Mutational analysis of an antibody Fv against a Nocardioides response regulator

An exposed phenylalanine, set on a helix among lysine and arginine side chains, marks the binding site on the target, a response regulator transcription factor from Nocardioides. All structures and binding effects described here are computed, and none has been measured.

Target sequence: MDRVRRALVPAAAGGAPAVALVEPLTDRERDVLRLLPSRLTLREIASELFVSQNTLKFHLRVIYRKLGVNGRAEAVETARQLRLLGRG

Starting Fv: VH: QVQLVQSGAEVKKPGSSVKVSCKASGGTFSNLIISWVRQAPGQGLEYLGEVNSKYDADNYNKKFKGRVTITADKSTSTAYMELSSLRSEDTAVYYCARSIDNYEKDLGYFDYWGQGTMVTVSS VL: DVVMTQSPLSLPVTLGQPASISCRSSQSDDEDDDEDDLNWFQQRPGQSPRRLIYKVSNRDSGVPDRFSGSGSGTDFTLKISRVEAEDVGVYYCMQVLVSTITFGQGTKLEIK

Co-folded model of the target and the binder:
Amino acid sequence: MDRVRRALVPAAAGGAPAVALVEPLTDRERDVLRLLPSRLTLREIASELFVSQNTLKFHLRVIYRKLGVNGRAEAVETARQLRLLGRG
Amino acid sequence: QVQLVQSGAEVKKPGSSVKVSCKASGGTFSNLIISWVRQAPGQGLEYLGEVNSKYDADNYNKKFKGRVTITADKSTSTAYMELSSLRSEDTAVYYCARSIDNYEKDLGYFDYWGQGTMVTVSS
Amino acid sequence: DVVMTQSPLSLPVTLGQPASISCRSSQSDDEDDDEDDLNWFQQRPGQSPRRLIYKVSNRDSGVPDRFSGSGSGTDFTLKISRVEAEDVGVYYCMQVLVSTITFGQGTKLEIK
């Protein structure tokens, strides 16, 4: 078993993914997550979202905990596997 | 004038819980990240976790998974750290510290610290 | 796991002489971070920690200009150009990575 499996529970019907996080992402955390696949630096992401780097790192620590990952590349990979990035 | 004022010293038995408060004044509480750091006697500093009341979100050092709960109450400008299943090695001074959420400037971490709260865990 | 190693752990210094404290991290910041987030704290005997330096080299308000920070990547230094009696205490570095926040072991500065 890996960390991602421990972060998951079955989701209600009506959408993908087939499972949901034990602790779901907030809308703000989703906004951050959507920018992680980009080539933007953390400073540039913080600027795009009008937050300090302190606040951005806080969000990332929460996101990484909820996803059960340890870094940006792993977070992006896991988010794609769980279909959290959307088209939006 | 920024101040972080913590609750008083506590003596606890192993297996019990402790809840330490940190009241912030001299600024806007919703612009703060409140973090918790402990220091065992004669030892260094250890990060426990943090809360951001603006986003109703918290995080914690995974070493303490399942034992630490960090919350905030906006109405009283107070953050709380609760540590459960106490052991003798949890005997330490517990500090709160703040970081400002200012998107226009990066002001770093832990610019002000509370006075510390001694928690003694003994049989 | 990130380990922050300070050197020296004990630093006796003659009044008025310079002091230098090294901090080495086992891991650099994430490659996407365009700035190192390394901080320095002073803890005087019987007191709470006080921040001296944030983000490598930014001195806090009210911190004397004899304190300076430098470095990049995994190697960082705190310098005190002329040690004064009130500088006695323990100095900690702290690295902020996205994944973790880690303190060094501390360096005890004493007047010899």

Binder residues carry the prefix H: (heavy) or L: (light), target residues carry none, and numbering is sequential along each chain. Initially, the heavy chain surrounds that phenylalanine, Phe58, while the acidic CDR-L1 faces Arg43, Lys57 and Arg72. Each step is compared with the reference, the best design so far.

1. L:Asp33Ile replaces a CDR-L1 aspartate that rests against Leu42 and forms a salt bridge with Lys57. Predicted affinity is essentially unchanged, and the starting design remains the reference. The isoleucine finds no lasting partner, and L:Asp32 loses its backbone hydrogen bond with Leu42, so these interactions appear dispensable here.

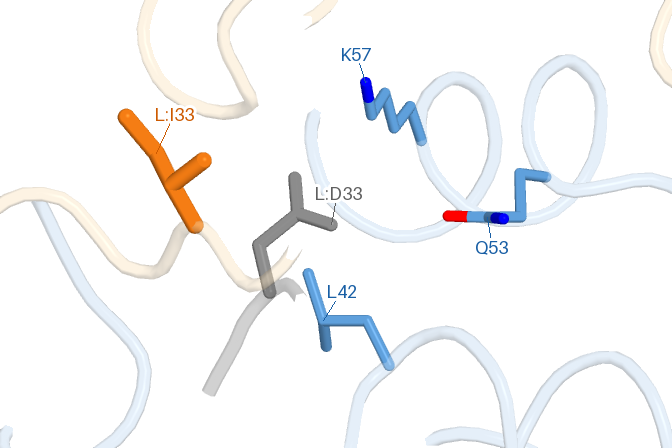
L:Asp33Ile near Leu42, Gln53 and Lys57, with the old side chain gray, the new one orange and target residues blue. Dashes in these pictures mark polar contacts in a single prediction; only those that persist from model to model count as bonds in the text.

2. H:Tyr103Trp enlarges a CDR-H3 ring lying against the loop residues Phe50 and Val51. The variant ranks about the same and is set aside. Tryptophan touches the same residues, so its extra surface apparently goes unused.

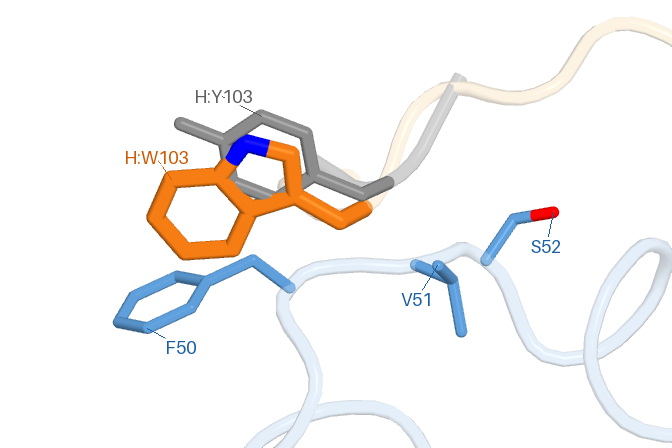
H:Tyr103Trp beside Phe50, Val51 and Ser52.

3. H:Asn52Pro alters a CDR-H2 residue that contacts Phe58. Predicted binding holds level, and asparagine stays. Proline also meets Phe58, while gains elsewhere, including H:Asn59 against that ring, may offset losses such as the hydrogen bond from H:Asn59 to Arg65.

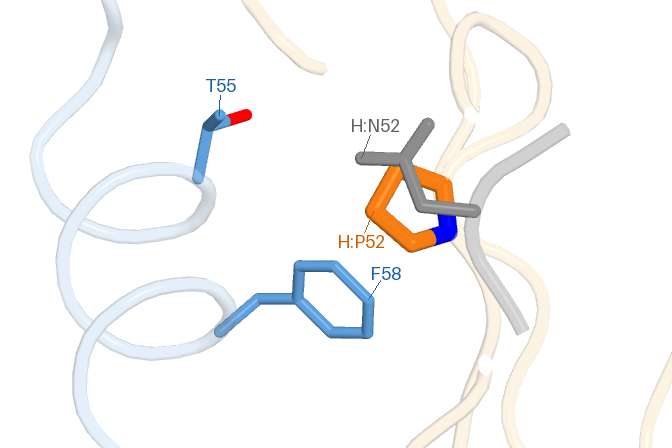
H:Asn52Pro beside Thr55 and Phe58.

4. H:Tyr103Leu substitutes an aliphatic side chain for the ring on Phe50 and Val51. The ranking is similar, so the reference stands. Leucine keeps only Val51, suggesting that contact with Phe50 contributes little.

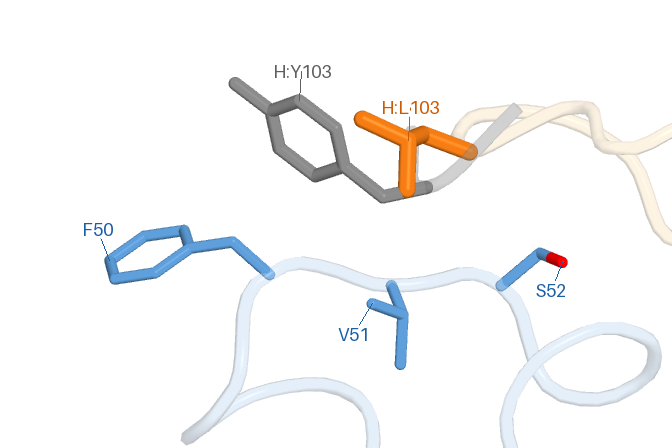
H:Tyr103Leu beside Phe50, Val51 and Ser52.

5. H:Asp58Glu lengthens a CDR-H2 acid whose backbone hydrogen-bonds to Arg65. Predicted affinity rises, and the variant becomes the reference. Glutamate keeps that bond, and neighboring H:Asn59 gains one to the Phe58 backbone, although H:Lys65 now lies near the like-charged Arg6. The benefit may come indirectly from how the loop settles.

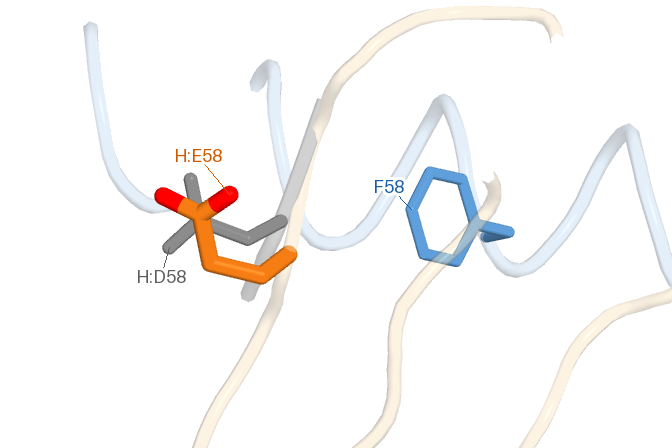
H:Asp58Glu with Phe58.

6. H:Ile100Leu changes a CDR-H3 residue whose backbone, in the new reference, hydrogen-bonds to Asn54. The variant ranks alongside the reference and is not kept. Leucine preserves the bond, as is plausible for a main-chain interaction.

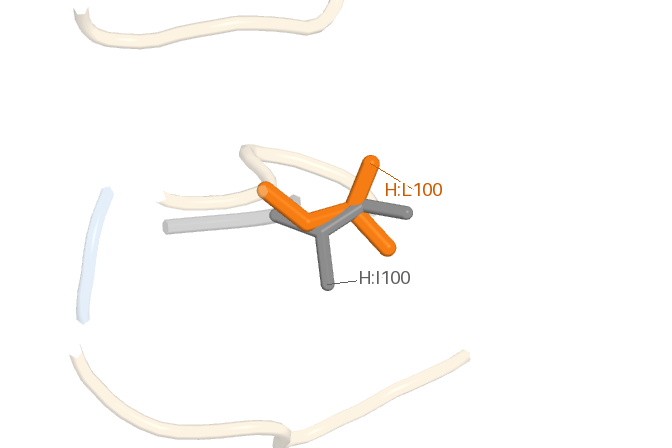
H:Ile100Leu, with no target residue near enough to be drawn.

7. H:Asp101Asn + L:Val96Ile neutralizes a CDR-H3 acid hydrogen-bonded to Ser52 and Thr55, and enlarges a CDR-L3 residue that grazes Lys57 and Arg61. Predicted affinity stays about level, and neither mutation is retained. Asparagine bonds only to Thr55, through its own backbone, while isoleucine remains peripheral. The bonds to Ser52 seem nonessential, although the pairing could conceal opposing effects.

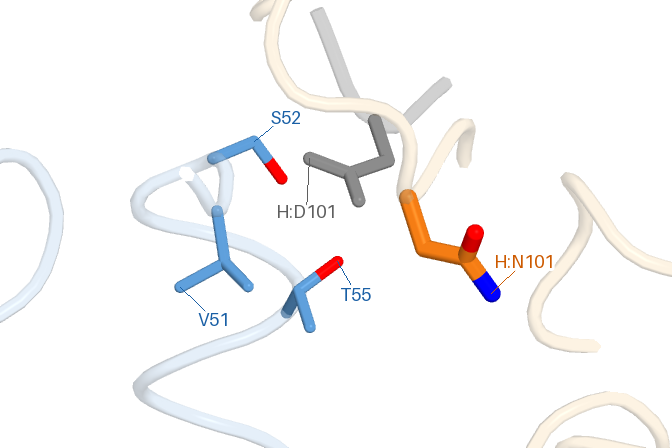
H:Asp101Asn beside Val51, Ser52 and Thr55.

8. H:Tyr55Asn shrinks a CDR-H2 residue seated against Arg28, Thr55 and His59. Predicted affinity falls sharply, and tyrosine is retained. Asparagine only brushes His59, and CDR-H3 loses hydrogen bonds to Asn54 and Ser52. The large ring probably covers a surface that a short amide cannot span, and may also steady the adjacent loop.

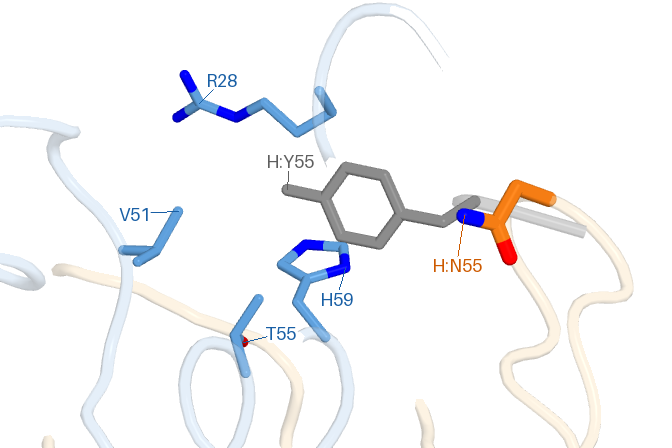
H:Tyr55Asn among Arg28, Val51, Thr55 and His59.

9. L:Asp32Gly removes a CDR-L1 side chain that touches Leu42 and forms a salt bridge with Arg72. Binding is predicted to be much the same, so aspartate stays. Glycine preserves the backbone hydrogen bond with Leu42, and L:Glu31 comes against Gly71 and Arg72, perhaps compensating.

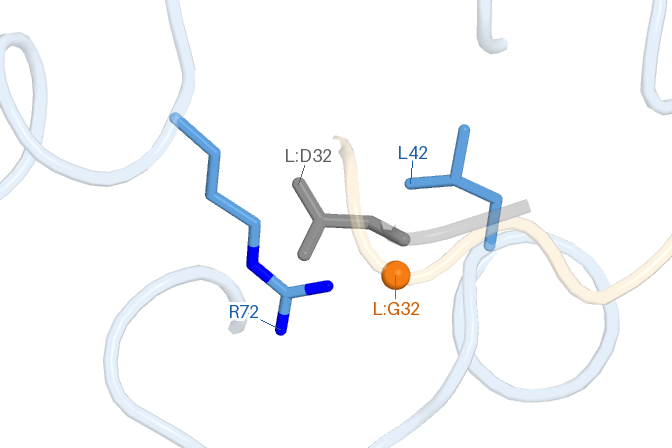
L:Asp32Gly beside Leu42 and Arg72.

10. H:Ser99Thr + L:Val98Pro changes a CDR-H3 serine that scarcely reaches Asn54 and a CDR-L3 valine resting on Leu60 and Tyr64. The pair is predicted to strengthen binding and enters the reference. Threonine sits against Asn54, proline meets Leu42 and Leu60 and shares a backbone hydrogen bond with Arg61, and L:Ile101 also reaches Arg61. An added methyl group and a stiffer loop could each improve the fit, but their contributions cannot be separated.

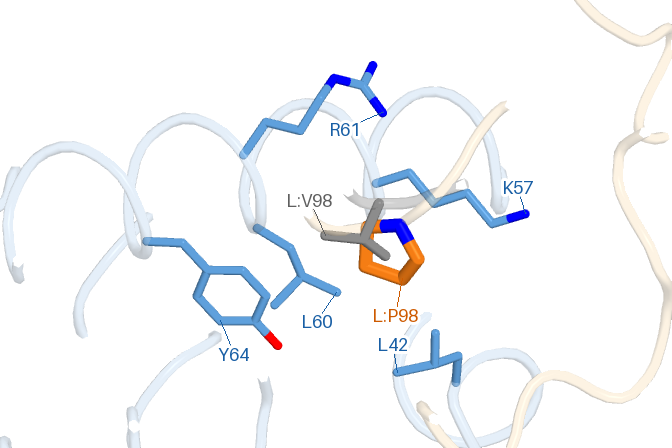
L:Val98Pro among Leu42, Lys57, Leu60, Arg61 and Tyr64.

11. L:Asp29Ser removes a CDR-L1 charge in marginal contact with Lys57. The variant ranks better and becomes the reference. Serine has no persistent target contact, but L:Asp33 gains a backbone hydrogen bond with Leu42 and a salt bridge with Arg72, and L:Asp34 lies against Lys57. Reduced repulsion within this very acidic loop may let the remaining acids settle more favorably.

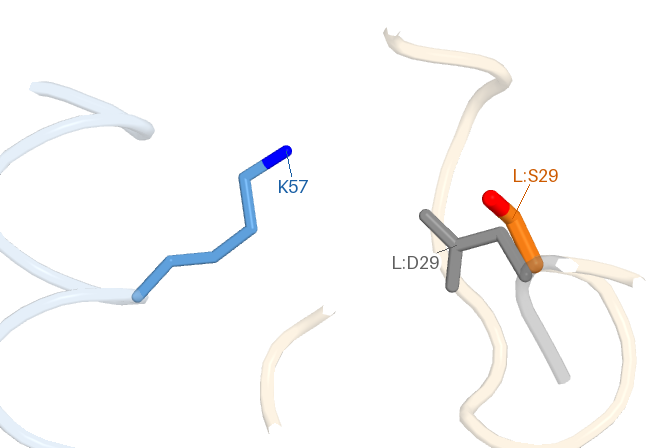
L:Asp29Ser with Lys57.

12. H:Ala57Glu places an acid where a CDR-H2 methyl group touches Phe58. Predicted affinity shows no clear change, and alanine stays. Glutamate still meets Phe58 and pairs with Lys66, but it also approaches Glu23 and Glu29, so attraction and repulsion may cancel.

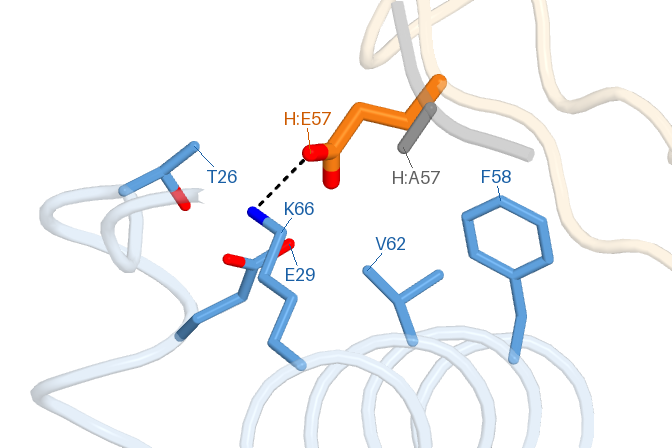
H:Ala57Glu among Thr26, Glu29, Phe58, Val62 and Lys66.

13. L:Asp34Tyr replaces a CDR-L1 acid that now contacts Leu42 and forms a salt bridge with Lys57. The variant is expected to be a weaker binder and is discarded. Tyrosine retains only Leu42, while H:Asn59 loses its hydrogen bonds to the Phe58 and Val62 backbones and H:Asp106 its bond to Gln53. Loss of the charge pair is a likely contributor.

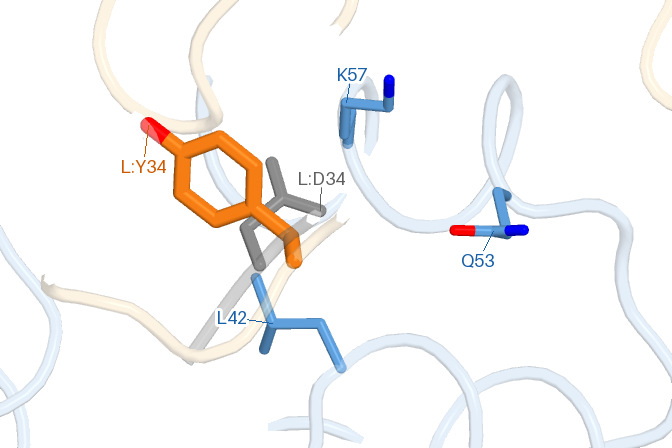
L:Asp34Tyr beside Leu42, Gln53 and Lys57.

14. H:Gly108Thr + L:Asp34Trp alters a CDR-H3 glycine whose backbone bonds to Asn54, together with the same partner of Leu42 and Lys57. The pair ranks worse and is dropped. Tryptophan lies against Leu42, Gln53 and Lys57 without a salt bridge. Threonine makes no stable contact, and H:Leu107 bonds to Asn54 instead. The missing charge is consistent with step 13, although the disturbed CDR-H3 may share responsibility.

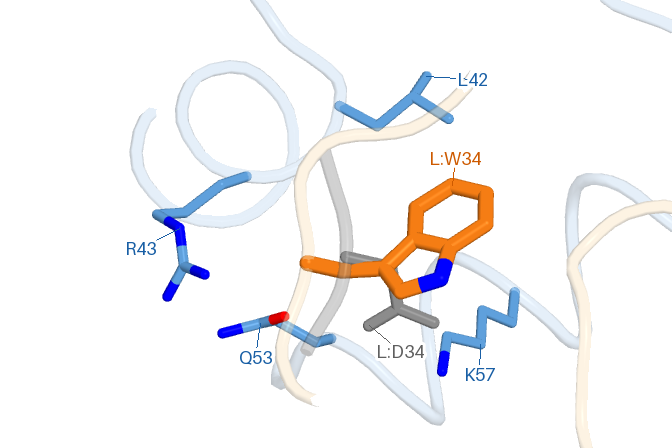
L:Asp34Trp near Leu42, Arg43, Gln53 and Lys57, with the old binder superimposed on the new pose.

15. H:Tyr55Phe + L:Pro98Asp removes the hydroxyl from the ring on Thr55 and His59, and replaces the proline nestled among Leu42, Lys57, Leu60 and Tyr64. The mutations are predicted to weaken binding and are not kept. Phenylalanine preserves the ring's contacts. Aspartate hydrogen-bonds to Tyr64 but loses the Lys57 contact and the backbone bond with Arg61. A charge in this largely nonpolar patch is the likelier cause, though neither mutation is tested alone.

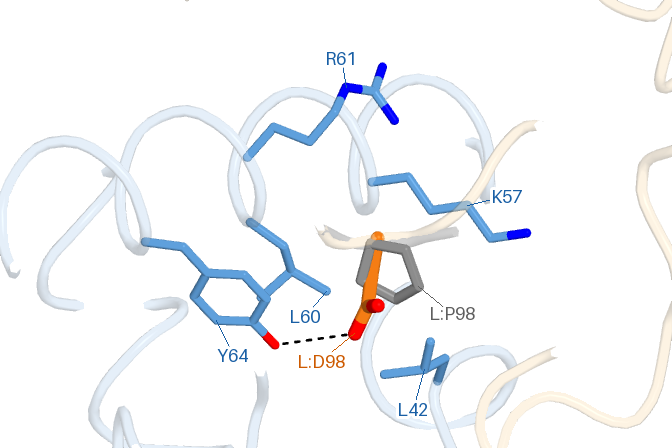
L:Pro98Asp among Leu42, Lys57, Leu60, Arg61 and Tyr64.

16. H:Ala57Trp + L:Glu35Tyr puts aromatic residues in place of the alanine on Phe58 and a CDR-L1 glutamate paired with Arg43. The variant ranks far worse, and the reference stands. Tryptophan contacts Phe58 and His59, H:Tyr55 loses its hold on Thr55 and His59, and the new tyrosine finds no steady partner. Displacement of H:Tyr55, loss of the salt bridge, or both could explain the result.

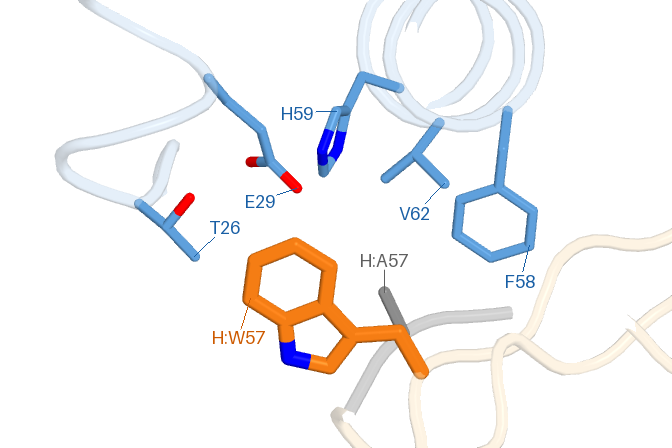
H:Ala57Trp among Thr26, Glu29, Phe58, His59 and Val62.

The best design is the reference established in step 11, carrying H:Asp58Glu + H:Ser99Thr + L:Asp29Ser + L:Val98Pro. It ranks far better than the starting Fv, and its interface is modelled with confidence.

Final Fv: VH: QVQLVQSGAEVKKPGSSVKVSCKASGGTFSNLIISWVRQAPGQGLEYLGEVNSKYDAENYNKKFKGRVTITADKSTSTAYMELSSLRSEDTAVYYCARTIDNYEKDLGYFDYWGQGTMVTVSS VL: DVVMTQSPLSLPVTLGQPASISCRSSQSSDEDDDEDDLNWFQQRPGQSPRRLIYKVSNRDSGVPDRFSGSGSGTDFTLKISRVEAEDVGVYYCMQVLPSTITFGQGTKLEIK

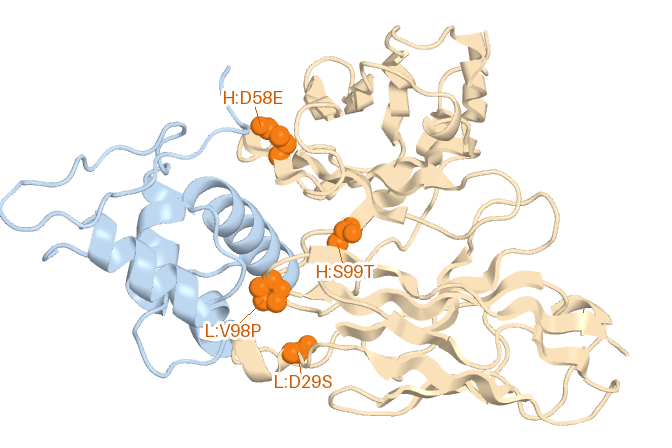
The final complex, with the target pale blue, the binder pale orange and side chains that differ from the start as orange spheres.

Against this target, the predictions favor close packing along the Phe58 helix, flanked by acids that meet its basic residues. In the heavy chain, this means an aromatic ring such as H:Tyr55 over Thr55 and His59, with H:Ile33, H:Glu50, H:Asn52 and H:Ala57 around Phe58, glutamate at H:58, and CDR-H3 hydrogen-bonded to Asn54. Threonine at H:99 and proline at L:98, on the patch of Leu42, Leu60 and Tyr64, are favored as a pair. In CDR-L1, the preferred design directs L:Asp34 and L:Asp37 to Lys57, L:Glu35 to Arg43 and L:Asp33 to Arg72, with neutral serine at the peripheral L:29. Positions H:52, H:100, H:103 and L:32 tolerate the substitutions tried. The predictions disfavor a short polar residue at H:55 and an aromatic in place of L:Asp34. On the less certain evidence of paired mutations, they also argue against an acid at L:98, threonine at H:108, a bulky ring at H:57 and loss of the charge at L:35.